Interviewer: What is the target?

Designer: ZapA, a cell division protein from Alphaproteobacteria. The binder is a nanobody.

Interviewer: These are the starting sequences.

Target: MAKVSVTINKRKYEIACDDGQEAHLVRLSQYVDRRVDELVAAVGQVGDARLLVMASLLVADELSEVYTELDGLRDDQRGRTPPPAASDLDRLAQRIEKIAERLETS

Nanobody: QVQLVESGGGLVQAGDSLRLSCAASGRTSSILIMGWFRQAPGKERERVASILVRLGITDYADSVKGRFTISRDNAKRTLYLQMNTLKPEDTAVYYCAAWVRSGSVYWGQGTQVTVSS

Computed backbone of the complex, before any changes:
Amino acid sequence: MAKVSVTINKRKYEIACDDGQEAHLVRLSQYVDRRVDELVAAVGQVGDARLLVMASLLVADELSEVYTELDGLRDDQRGRTPPPAASDLDRLAQRIEKIAERLETS
Amino acid sequence: QVQLVESGGGLVQAGDSLRLSCAASGRTSSILIMGWFRQAPGKERERVASILVRLGITDYADSVKGRFTISRDNAKRTLYLQMNTLKPEDTAVYYCAAWVRSGSVYWGQGTQVTVSS
């Protein structure tokens, strides 16, 4: 069991993780932090909770777009795969909510 | 890879309305956030209004809430700023900006808005 420190909007958060996941979590946090940096530049410092919700929606929308592009490639090959984005978005949203709850309580 | 061209500025009287346009071209599908900024002579550039383009979530500076409306053409690559009840304090060069997925920010050349009392 390991701990990693990640920084979002200049605030540090310690996250418990499995050994070997530290570098991955840092990379993910930097991706989210870049979205937050863009949001702050565009809308200002409107509060960490609001910024994180907006960043989560941007990431979820990007994921939905990626699944749409994947469906397009599958349609070119076979054309039978149903769009999977709704269930994948639900799973991502649930994970984002769990992370937000941990950040608010720590 | 994204080009932004503003238009619609001009000289108006206090209380008048103006509508600014920002035409986007290039890799516009990569745009995540667009916004309007303004800079008056001798002042720092300030945020006016922003929109998360795919989601339609908007934000406004307090000084323009209720008077300005940001929107974008449904089928399009054009951002608008409807400016109602203009005041001399709104006099500035207005810039369009776009934040793209890669992390880059693109700016237009600006359009002058002058509000005489």

Where is the site?

Designer: Mostly on two helical stretches of the target, R34 to V43 and M54 to E65, which mix hydrophobic and charged side chains. Numbering runs sequentially along each chain, with no antibody scheme. Every structure here is a model, and every binding outcome is a prediction drawn from it, not a measurement.

Interviewer: Does I57S, in the nanobody's CDR2, leave binding intact?

Designer: No, it is predicted to impair binding. I57 only grazes the target's M54 and L57, and the serine variant has no reliable pose. Such light contact hardly explains the loss, though isoleucine may help support the loop.

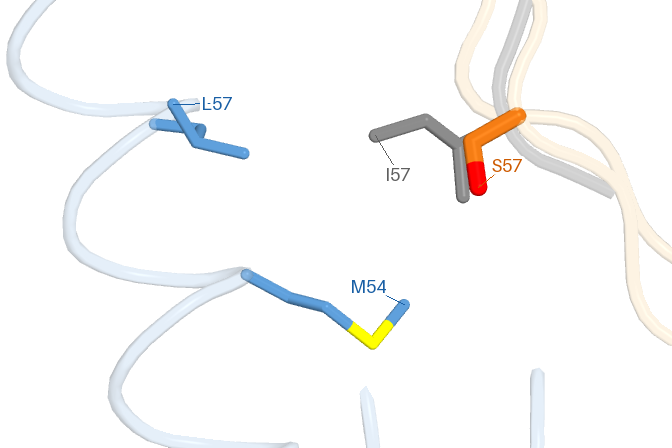
I57S laid onto the earlier pose near target M54 and L57, with the old side chain gray, the new one orange and target residues blue. Throughout, dashed lines are the polar contacts of just the one model drawn; the description keeps to bonds found in a majority of the models.

Interviewer: Is the nanobody a worse binder after R54S, also in CDR2?

Designer: Yes, it is predicted to bind worse. R54 lies against the target's D61 and forms a salt bridge with it. Serine is short and uncharged, which probably explains why no convincing pose emerges. The starting design remains the current lead.

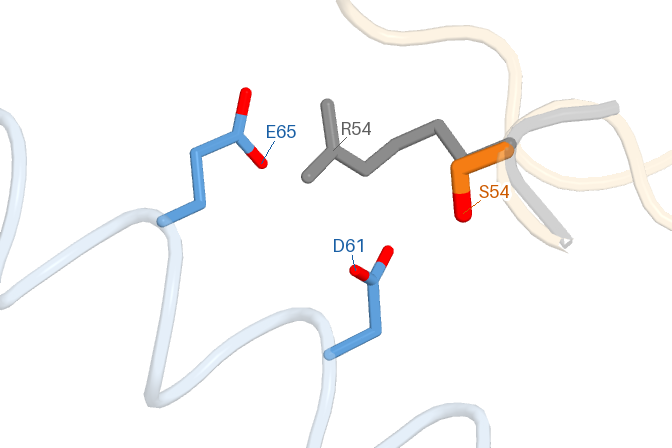
R54S laid onto the earlier pose, with target D61 and E65.

Interviewer: Is the L32H variant, in CDR1, stronger or weaker than the current lead?

Designer: Stronger, by prediction, and it becomes the current lead. Leucine barely reaches the target's R35 and E38, whereas histidine packs against R35 and hydrogen-bonds to E38. A polar ring seems better suited to this charged patch.

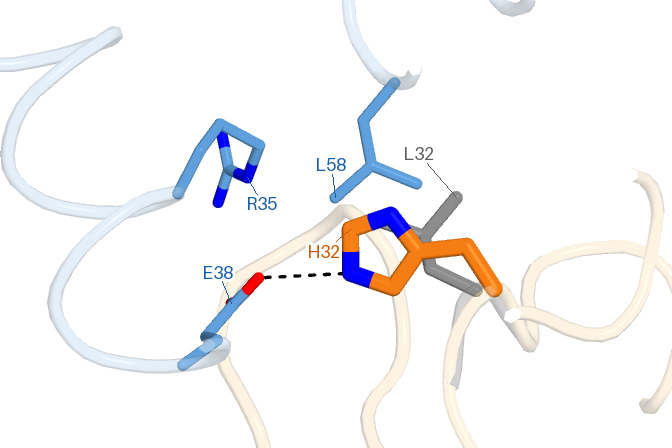
L32H, with the old binder laid onto the new pose, beside target R35, E38 and L58.

Interviewer: Does binding survive W99L in CDR3?

Designer: No, predicted binding falls sharply. W99 covers the target's E38, A41 and A42, and with leucine the nanobody has no dependable placement. Alanines leave a shallow surface that a broad ring can presumably cover better than a smaller, branched side chain.

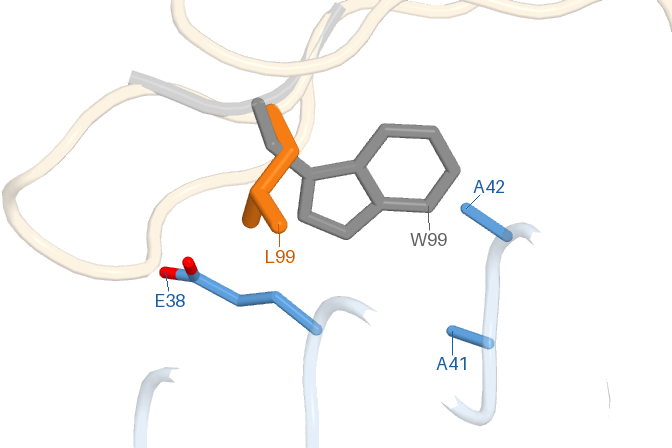
W99L laid onto the earlier pose, with target E38, A41 and A42.

Interviewer: Does S50I/L55Y in CDR2 make a worse binder than the current lead?

Designer: Yes, far worse in the prediction. S50 sits against the target's A42 and hydrogen-bonds to its backbone, while L55 rests on target L57 and D61. The variant finds no credible pose. Isoleucine lacks the hydroxyl and both replacements add bulk, so either could be responsible.

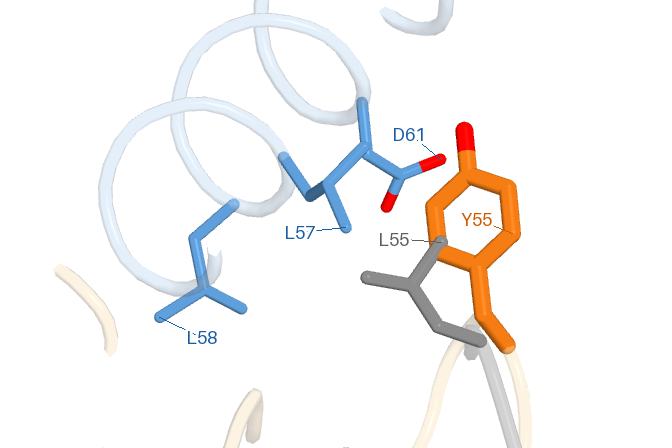
L55Y laid onto the earlier pose, with target L57, L58 and D61.

Interviewer: Which describes L52R/I57V in that loop, stronger or weaker?

Designer: Much weaker, as modelled. L52 nestles among the target's L39, M54 and L58, while the nanobody's I57 makes only glancing contact. The variant's pose is uncertain. Putting a charge into that hydrophobic cluster is the likelier problem, but the pair doesn't isolate it.

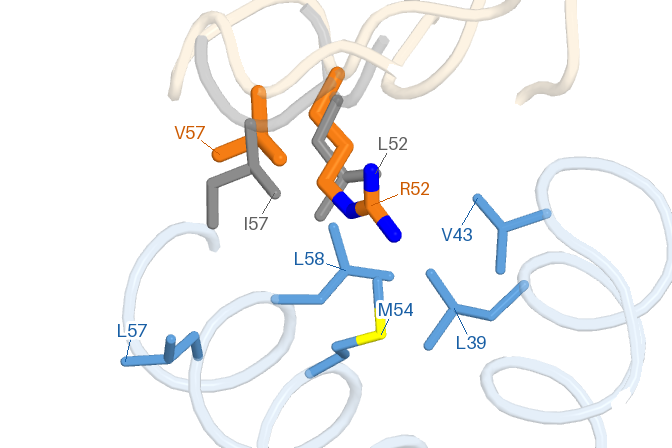
L52R/I57V with target L39, V43, M54, L57 and L58.

Interviewer: Does G103Y in CDR3 preserve binding?

Designer: Yes, and it is predicted to improve it, so this becomes the current lead. Glycine just brushes the target's E38. Tyrosine spreads over target R34, D37 and E38 and hydrogen-bonds to D37, apparently making use of surface that glycine leaves uncovered.

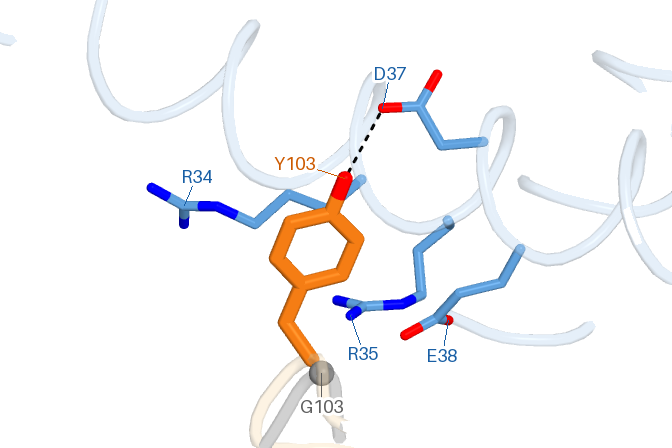
G103Y with target R34, R35, D37 and E38.

Interviewer: Is it a worse binder after Y103P/S104G?

Designer: No, it is expected to bind about the same, and the current lead stays. Proline keeps only the contact with target R34, and position 104 loses its faint touch on target E38. The contacts don't explain the tie. A change in loop shape might compensate, but in any case tyrosine's hydrogen bond doesn't look indispensable.

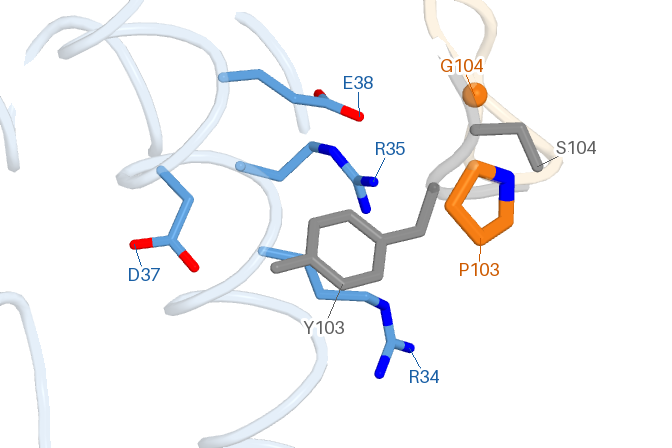
Y103P/S104G with target R34, R35, D37 and E38.

Interviewer: Is H32R stronger or weaker than the current lead?

Designer: Far weaker, by prediction. Histidine's packing on target R35 and its hydrogen bond to E38 disappear, and arginine merely skims target E62. The nanobody's Y103 also loses target D37 while gaining R35, and its I33 picks up target A42. A long, positive side chain may sit poorly beside R35 and shift the interface.

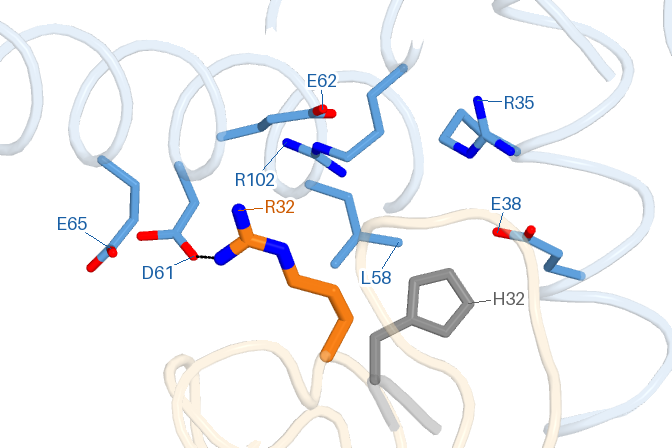
H32R with target residues including R35, E38 and E62.

Interviewer: Does I33P/L55T, spanning CDR1 and CDR2, leave binding intact?

Designer: No, modelled binding is badly impaired. In the current lead, I33 packs against the target's E38, L39 and L58, and L55 against its L57 and D61. No reliable pose remains. Proline could distort CDR1, and threonine offers less hydrophobic surface, but their effects can't be separated.

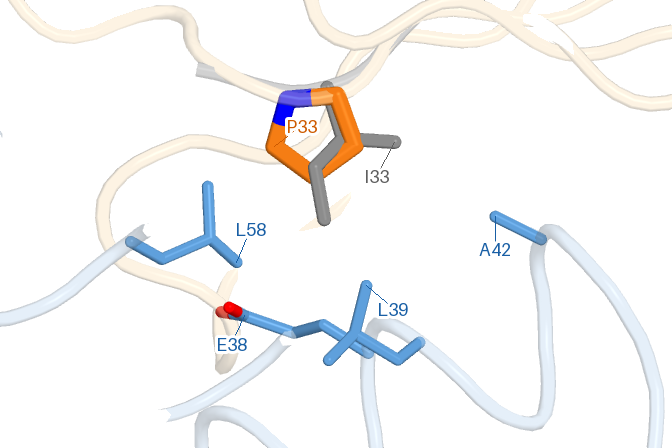
I33P laid onto the earlier pose, with target E38, L39, A42 and L58.

Interviewer: Does the nanobody bind worse with S50A/L52S?

Designer: Yes, much worse, the prediction says. Alanine removes the hydroxyl from the residue that bonds to the target's A42 backbone, and serine removes the leucine that reaches target L39, M54 and L58. Either loss might leave the variant without a clear pose.

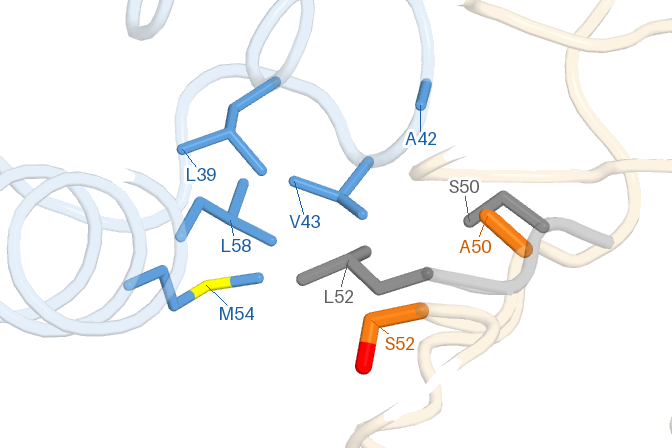
S50A/L52S with target L39, A42, V43, M54 and L58.

Interviewer: And I33F, stronger or weaker?

Designer: Predicted to be far weaker. Isoleucine fits against the target's E38, L39 and L58, while the phenylalanine variant has no trustworthy pose. Both are hydrophobic, so shape probably matters here, with too little room for a rigid ring.

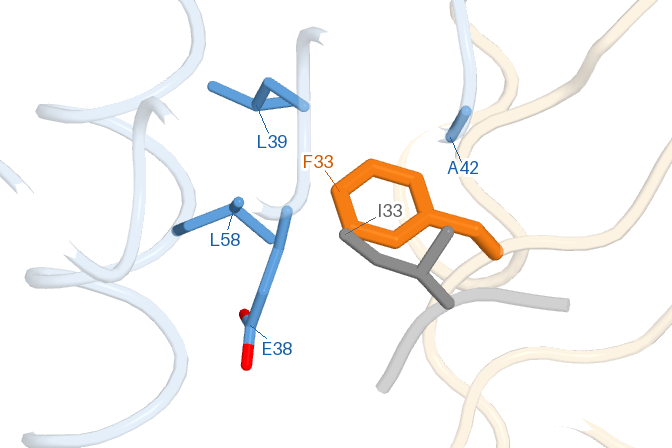
I33F with target E38, L39, A42 and L58.

Interviewer: Does binding hold up with L52V?

Designer: No, computed binding drops steeply. Valine keeps the contact with target L58 but loses L39 and M54. It is only one carbon smaller, which suggests this cluster needs leucine's reach as well as its hydrophobicity.

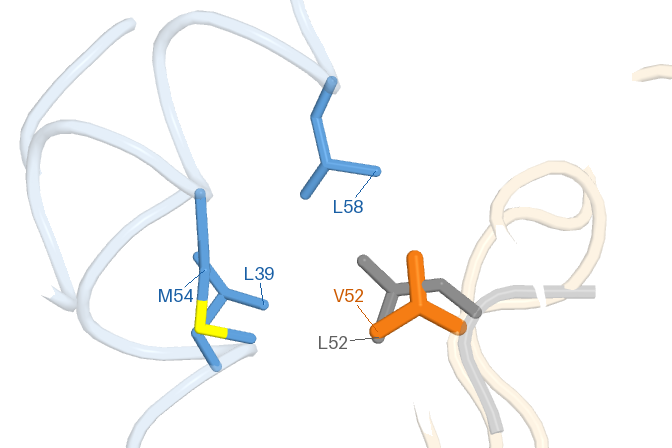
L52V with target L39, M54 and L58.

Interviewer: Is L55V/D59T in CDR2 a worse binder than the current lead?

Designer: No, it is predicted to bind better, and both mutations carry forward. The partners are unchanged: target L57 and D61 for position 55, and target V43 for position 59. Contacts alone therefore don't explain the gain. Neutral threonine may suit V43 better than aspartate does, but neither mutation can take the credit alone.

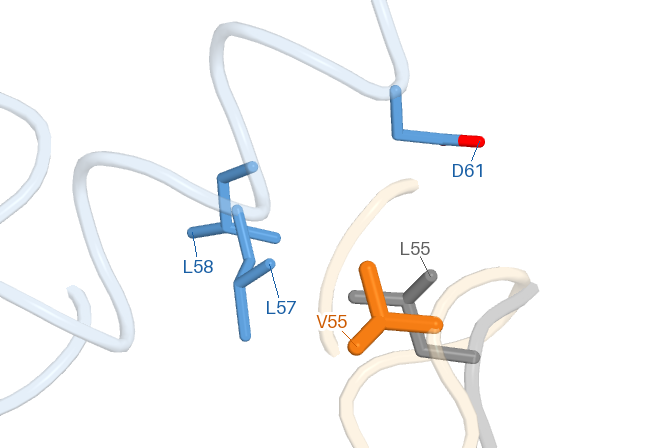
L55V with target L57, L58 and D61.

Interviewer: Which way does R54N/W99K go, stronger or weaker?

Designer: Much weaker, as predicted from the model. R54 now lies along the target's D61 and E65, keeping its salt bridge to D61, and W99 covers target E38, A41 and A42. The variant gives up both the arginine's charge and the broad ring, and has no convincing pose. Both losses plausibly contribute.

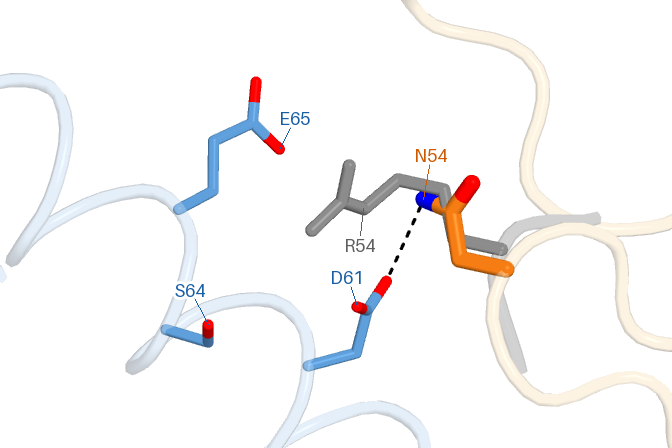
R54N with target D61, S64 and E65.

Interviewer: Does R101T in CDR3 leave binding intact?

Designer: No, it is expected to impair binding severely. R101 forms salt bridges with the target's D61 and E65 and packs against E62. Threonine only grazes target R35 and E62. The nanobody's V55 also loses target D61, and its Y103 loses target D37, so the arginine may steady the wider interface from this acidic patch.

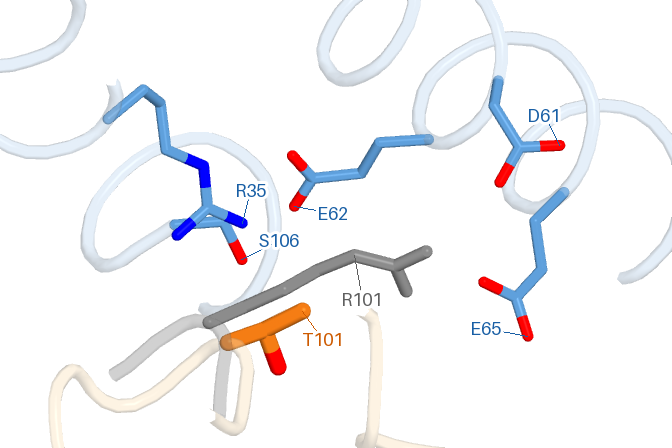
R101T with target residues including R35, D61, E62 and E65.

Interviewer: Is it a worse binder after R54H/S104K?

Designer: Yes, predicted binding is worse. Histidine still packs against target D61, but swaps the salt bridge for a hydrogen bond and loses E65. Lysine makes no lasting contact, where serine brushed target E38. The nanobody's V55 and Y103 lose target D61 and D37, respectively. The missing salt bridge is a reasonable suspect, though the lysine may contribute.

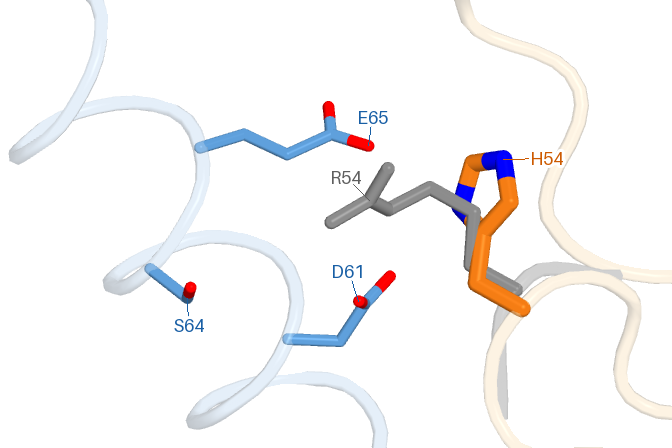
R54H with target D61, S64 and E65.

Interviewer: Is I33R stronger or weaker than the current lead?

Designer: Far weaker in the model, and its pose is unresolved. Arginine might pair with the target's E38, but isoleucine also packs against target L39 and L58. As with phenylalanine, extra size probably hurts, and here a charge would face those leucines too.

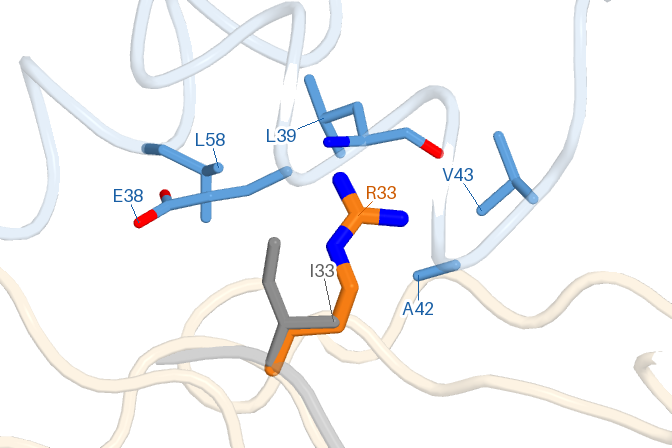
I33R laid onto the earlier pose, with target E38, L39, A42, V43 and L58.

Interviewer: Does V100T in CDR3 preserve binding?

Designer: No, predicted binding weakens. Valine scarcely touches target E38, and threonine scarcely touches R35 and E38. The nanobody's R101 gains a backbone hydrogen bond to target R35, and its Y103 gains packing there. However, its S50 stops packing on target A42, V55 loses target D61, and Y103 loses its bond to target D37. The effect looks indirect, perhaps a shift in the loop.

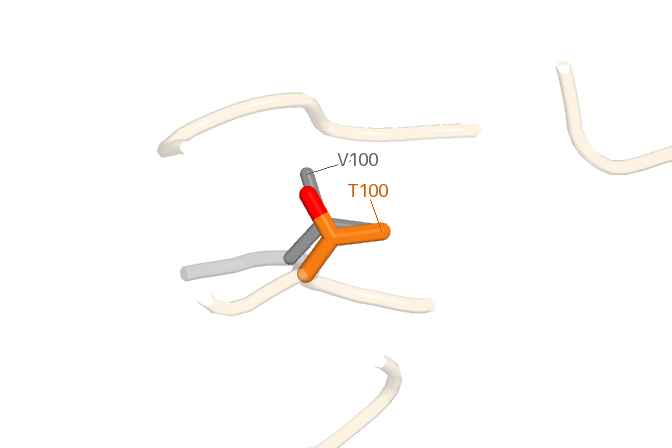
V100T, with no target residue close enough to be drawn.

Interviewer: Which design comes out best overall?

Designer: The one carrying L32H/L55V/D59T/G103Y. It is predicted to bind far better than the starting nanobody, although confidence in its modelled interface is only moderate.

Its sequence is: QVQLVESGGGLVQAGDSLRLSCAASGRTSSIHIMGWFRQAPGKERERVASILVRVGITTYADSVKGRFTISRDNAKRTLYLQMNTLKPEDTAVYYCAAWVRSYSVYWGQGTQVTVSS

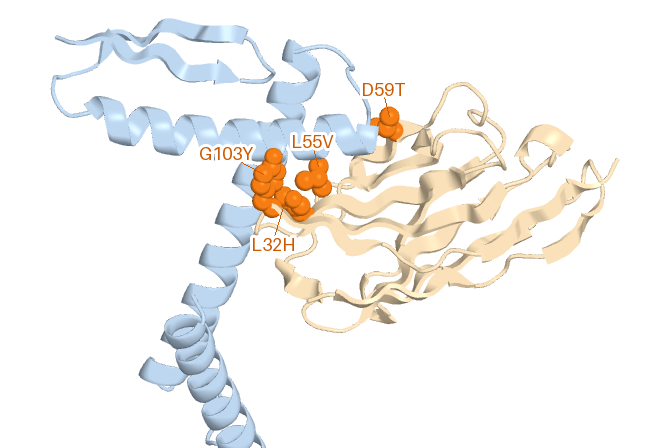
The whole final complex, with the target pale blue, the binder pale orange and the side chains that differ from the start as orange spheres.

Interviewer: What does this target want from a binder?

Designer: The predictions favor a closely fitted hydrophobic center. The nanobody's I33 and L52 meet the target's L39 and L58, with L52 also reaching M54, and its W99 spreads over target A41 and A42. Small, polar S50 bonds to the target's A42 backbone, though it only changes in paired mutations. Framework R47, never varied, rests on target A42 to G44.

Around that center, they favor arginines at nanobody positions 54 and 101, facing the target's acidic D61 and E65, and histidine at 32 for target R35 and E38. Tyrosine at 103 beats glycine, although proline paired with G104 does about as well. V55 and T59 are favored together.

They argue against extra bulk or charge at 33, arginine at 32, smaller side chains at 52 or 99, and giving up either of those two arginines. Even the lightly contacting nanobody residues I57 and V100 are better kept than made polar.